# Designing a nanobody against a T9SS type A sorting domain-containing protein

Target, from the Bacteroidota/Chlorobiota group: MMKKHFFPLLLCTLLAAAISAEASAQTALRSGTAVAPAEFSLEQNYPNPFNPSTTVAFSLPVAAQVSIKVSDILGREVATVLNAPRAAGKHTVQFSAGNLPSGLYFYKIVATAGANTFSETKRMILTK

Starting nanobody, numbered sequentially like the target: EVQLVESGGGLVQAGGSLRLSCVASGIPLGRDYTAWYRQPPGNERDWVATIFRDGTYYADSVKGRFTVSRDNAKNTLYLQMNSLEPEDTATYYCWDDGGFIWGQGTLVTVSS

All structures and effects on binding described here are computed predictions, untested by experiment.

## The binding loops and the target's strands

Problem: Gain, loss or no change from Y33F, Y57G and D97G?

Solution: A large predicted loss. In the starting binder, Tyr33 in CDR1 hydrogen-bonds to target Asn48 and the Arg123 backbone, Tyr57 in CDR2 rests on target Pro49 and Ile125, and Asp97 in CDR3 forms a salt bridge with target Arg123. The substitutions remove a hydroxyl, a ring and a charge together. The design cannot be placed reliably on the target, and any of them could be responsible.

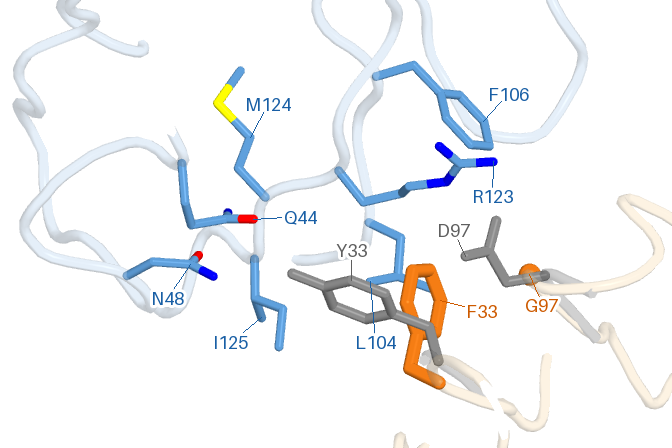
Y33F and D97G overlaid on the earlier pose near target Asn48 and Arg123, with old side chains gray, new ones orange and target residues blue. Throughout, dashed lines are the polar contacts of just the one model drawn; the text goes by what most predictions agree on, which may be fewer bonds.

Problem: Is the combination of T50V, Y57R and D97T favourable or unfavourable?

Solution: Strongly unfavourable in the prediction, with no dependable pose. Binder Thr50 touches target Leu104, and valine is similar in size. Losing the acid at 97 or putting a charge against the target's nonpolar Pro49 and Ile125 seems more disruptive, though neither is isolated.

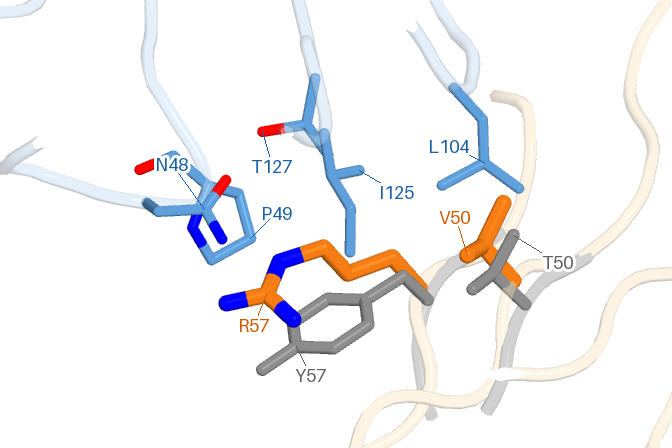
Y57R and T50V overlaid on the earlier pose near target Pro49, Leu104 and Ile125.

Problem: Suppose F52P, Y57W and F100V are introduced. What happens to binding?

Solution: Little change is predicted. Binder Trp57 covers target Pro49 and Ile125 as tyrosine does. Binder positions 52 and 100 let go of target Ile125 and Phe106, respectively, and binder Tyr33 loses its hydrogen bond to the target backbone. Those contacts may be dispensable, or the larger ring may compensate. The starting design stays.

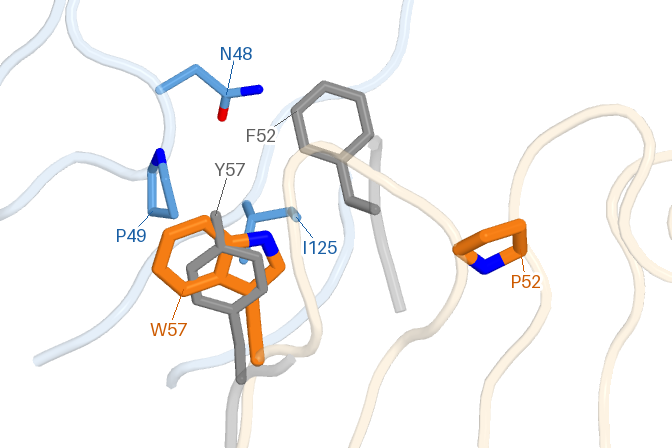
Y57W and F52P with target Asn48, Pro49 and Ile125.

Problem: Where does a design with T34S and F52H stand against the starting nanobody?

Solution: Ahead in predicted binding, so both substitutions carry forward. Binder position 34 has no steady target contact before or after, His52 gives up phenylalanine's contact with target Ile125, and binder Tyr33 again loses its bond to the target backbone. The contacts do not explain the gain.

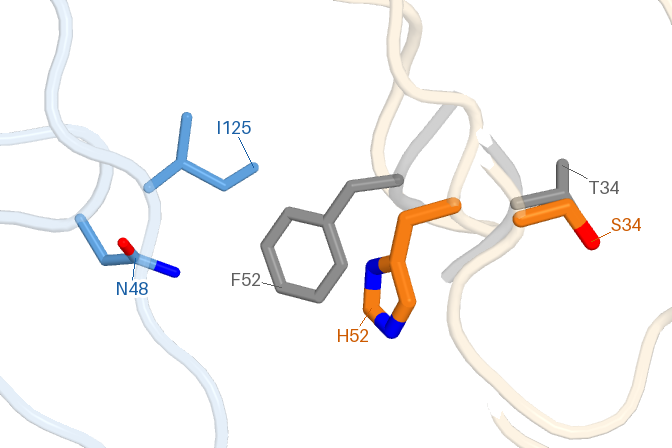
F52H and T34S with target Asn48 and Ile125.

## Around target Arg123 and Phe106

Problem: Are T50I and D97Q likely to reinforce the interaction?

Solution: No, they are predicted to undermine it severely, and no reliable pose emerges. In the best design so far, Thr50 only grazes target Ile125, while Asp97 pairs with target Arg123. Neutral glutamine cannot form that salt bridge, making it the likelier cause.

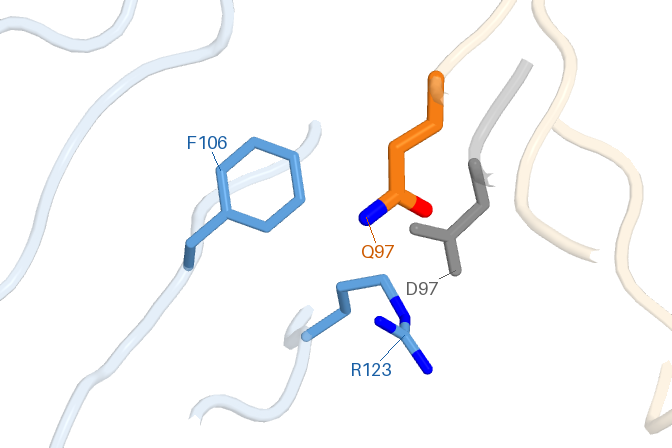
D97Q with target Phe106 and Arg123.

Problem: Do G55D and F100M bring a gain, a loss or no change?

Solution: A predicted gain, and both are kept. Binder Met100 lies against target Phe106 as phenylalanine does, and its flexible chain may fit better. Position 55 in CDR2 has no steady target contact either way, but could contribute indirectly.

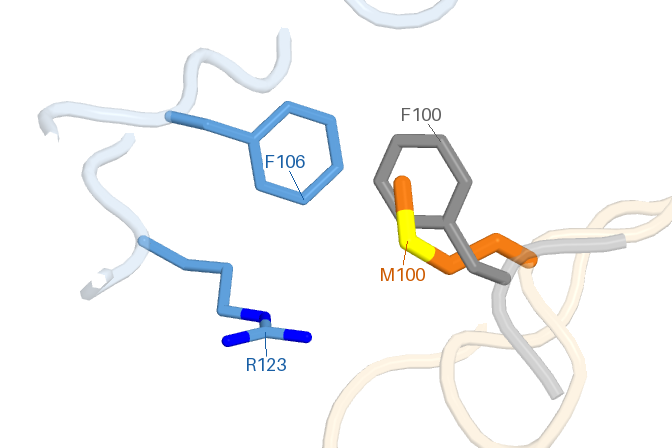
F100M with target Phe106 and Arg123.

Problem: State whether A35M with Y57N is favourable or unfavourable.

Solution: Very unfavourable, as modelled, with no trustworthy pose. Binder Asn57 lacks the ring that covers target Pro49 and Ile125. Binder Ala35 has no steady target contact, so the bulkier methionine might disturb the nanobody's own packing.

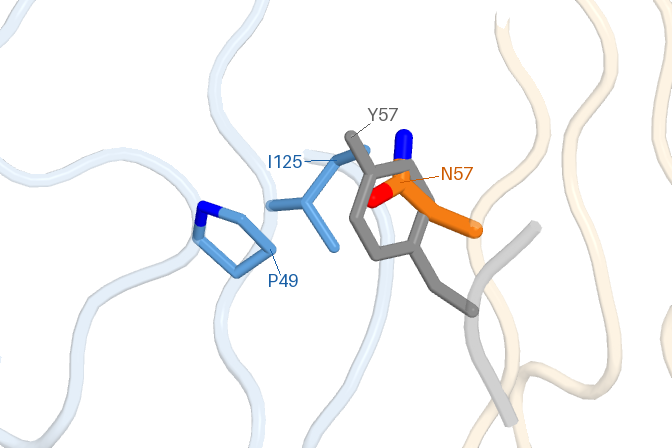
Y57N with target Pro49 and Ile125.

Problem: What would Y57A and D97E do to binding?

Solution: It is expected to weaken. Binder Glu97 keeps the salt bridge to target Arg123 and also reaches Phe106. Binder Ala57 retains target Ile125 but loses Pro49, while binder Thr50 replaces Tyr33 against that isoleucine. The retained charge may explain why this loss is milder than those with a neutral residue at 97.

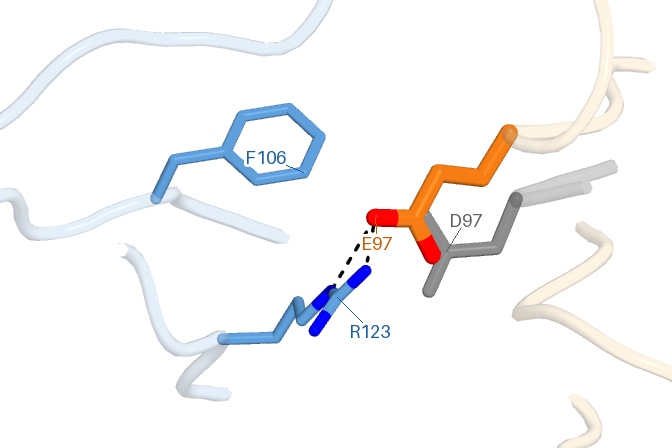
D97E with target Phe106 and Arg123.

## The hydrophobic surface around target Leu104 and Ile125

Problem: Where do T50F and W95F place the binder relative to the best design so far?

Solution: Far behind in predicted binding. Trp95 in CDR3 spans target Ile73, Leu104 and Phe106, and the smaller phenylalanine misses Phe106. Binder Phe50 presses on target Ile125 and Thr127. The pose shifts, and framework Tyr37 loses its hydrogen bond to the target's Leu104 backbone. Redistributing bulk may unseat the binder, despite new contacts from its Tyr33 and His52.

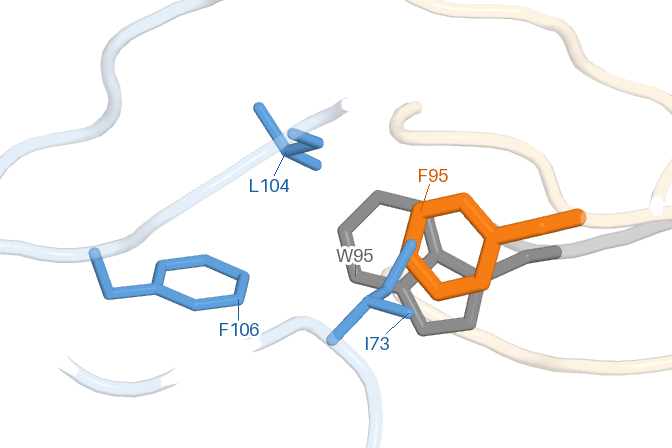
W95F with target Ile73, Leu104 and Phe106.

Problem: Should T50I with Y57N strengthen the interaction?

Solution: No, it is predicted to stay about the same, and neither is kept. Binder Ile50 settles against target Leu104 and Ile125, perhaps offsetting Asn57, which only brushes the target. Both substitutions appear in earlier large losses, so suspicion falls on their partners there, D97Q and A35M.

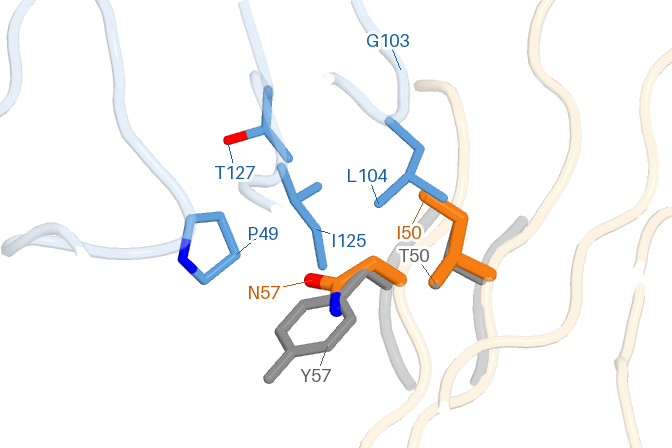
Y57N and T50I with target Pro49, Leu104 and Ile125.

## CDR1 and CDR3 beside target Arg123

Problem: Gain, loss or no change from S34N, G98S and M100K?

Solution: A computed gain, and all three carry forward. Binder positions 34 and 98 still make no steady target contact. Binder Lys100 keeps the contact with target Phe106, plausibly through its hydrocarbon stem, but brings a positive charge close to target Arg123. Binder Tyr33 also loses target Ile125. These contacts leave the improvement unexplained.

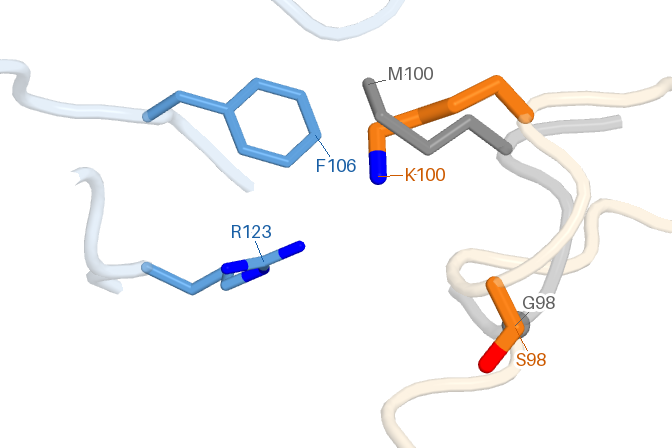
M100K and G98S with target Phe106 and Arg123.

Problem: Is Y33F with K100E favourable or unfavourable?

Solution: Strongly unfavourable in the prediction. An acid might seem a natural partner for target Arg123, yet binder Glu100 makes no lasting contact and abandons target Phe106. Binder Phe33 keeps target Leu104 and Arg123 and adds Ile125. The missing hydroxyl could matter, although Tyr33 shows no hydrogen bond to the target at this stage. The two effects cannot be separated.

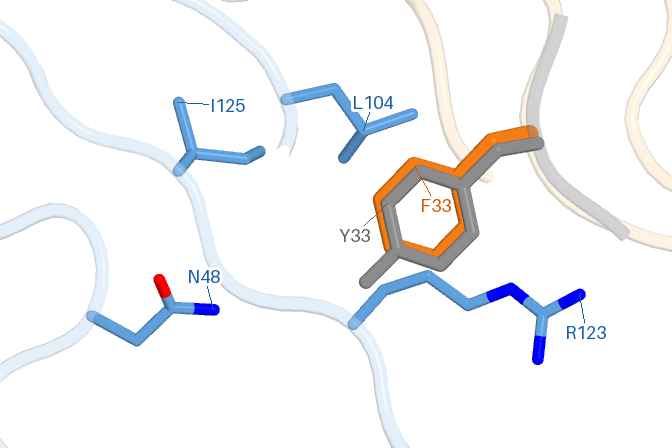
Y33F with target Leu104, Arg123 and Ile125.

Problem: Suppose Y33F comes with D97N instead. How does binding respond?

Solution: It is predicted to weaken greatly, leaving no convincing pose. Asparagine resembles aspartate in shape but lacks the charge that attracts target Arg123. This fits a need for an acid at binder position 97, though Y33F may share the blame.

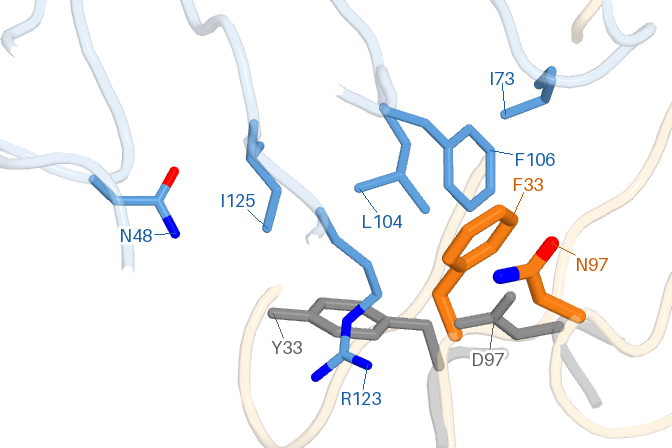
Y33F and D97N overlaid on the earlier pose near target Leu104, Phe106 and Arg123.

Problem: How does a design with D32N, H52N and D97E compare with the best design so far?

Solution: Its predicted binding falls behind. Binder Asp32 by now also forms a salt bridge with target Arg123, which Asn32 reduces to a hydrogen bond. Binder Glu97 keeps its bridge, and Asn52 makes no steady contact. Framework Glu44 loses its bridge to target Arg76, and binder Lys100 leaves target Phe106. Reduced charge pairing plausibly contributes.

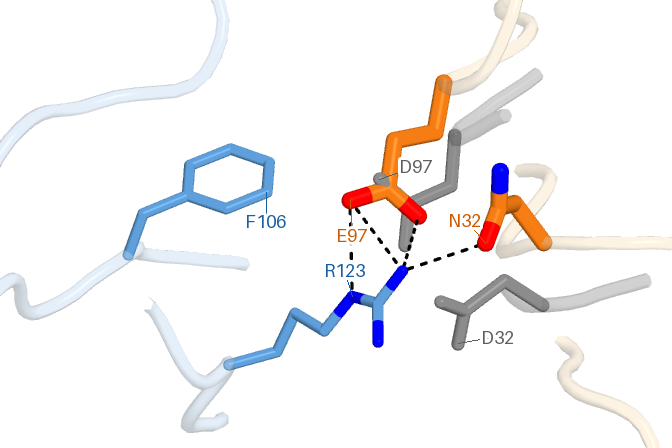
D97E and D32N with target Phe106 and Arg123.

Problem: Are D32E and Y33W likely to reinforce binding?

Solution: No, modelled binding stays about level, and neither is kept. Binder Glu32 loses the bridge to target Arg123, while Trp33 adds target Ile125 to tyrosine's contacts. Broader packing may balance the lost charge pair.

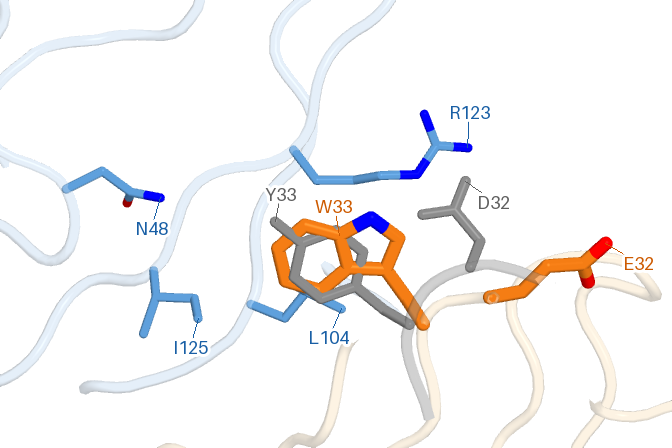
Y33W and D32E with target Leu104, Arg123 and Ile125.

Problem: Is there a gain, a loss or no change with Y33W and Y57W?

Solution: Essentially no predicted change, so neither is adopted. Binder Trp57 touches the same residues as tyrosine, and binder Trp33 and Thr50 gain contact with target Ile125. Larger rings appear to fit without adding a benefit.

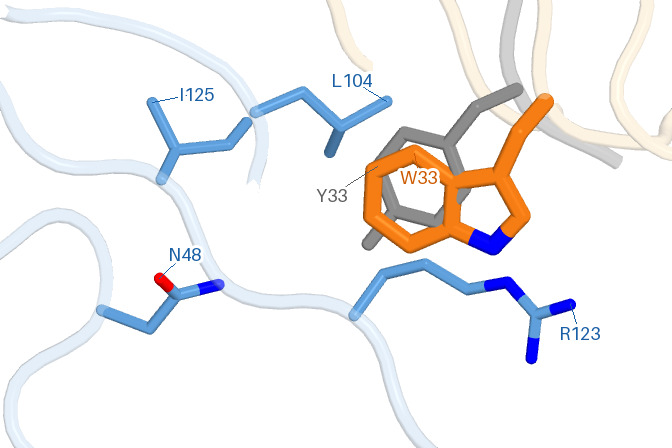
Y33W with target Asn48, Leu104, Arg123 and Ile125.

## The whole interface

The best design overall carries T34N, F52H, G55D, G98S and F100K. It is predicted to bind far better than the start, with a confidently modelled interface.

Final sequence: EVQLVESGGGLVQAGGSLRLSCVASGIPLGRDYNAWYRQPPGNERDWVATIHRDDTYYADSVKGRFTVSRDNAKNTLYLQMNSLEPEDTATYYCWDDSGKIWGQGTLVTVSS

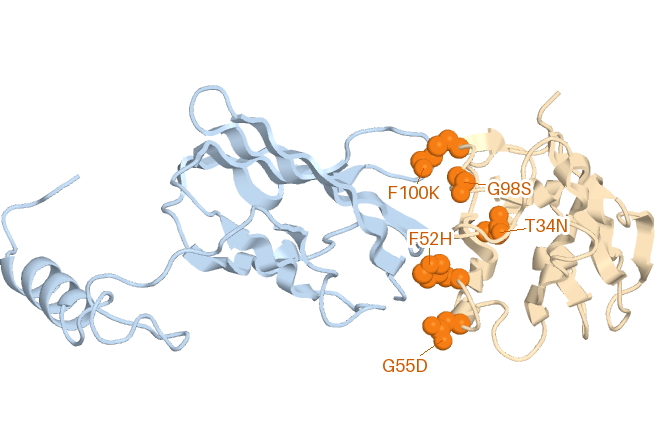
The final complex, with the target pale blue, the binder pale orange and side chains that differ from the start as orange spheres.

The predictions favour aromatic cover for the target's hydrophobic surface: binder Trp95 on target Ile73, Leu104 and Phe106, binder Tyr33 on target Leu104 and Arg123, and binder Tyr57 on target Pro49 and Ile125. Tryptophan is tolerated at 33 and 57, as is Asn57 alongside Ile50. Framework Tyr37, Trp47 and Trp102, never varied, complete this surface.

They also favour acids facing the target's arginines: binder Asp32 and Asp97 at Arg123, and binder Glu44 at Arg76. Methionine or lysine suits binder position 100, beside target Phe106. The predicted gains come with changes around this core that leave its residues in place.

The changes to avoid are a neutral residue at 97, Y33F, K100E, A35M, and T50F with W95F. Each accompanies a large predicted loss, although none is tested alone.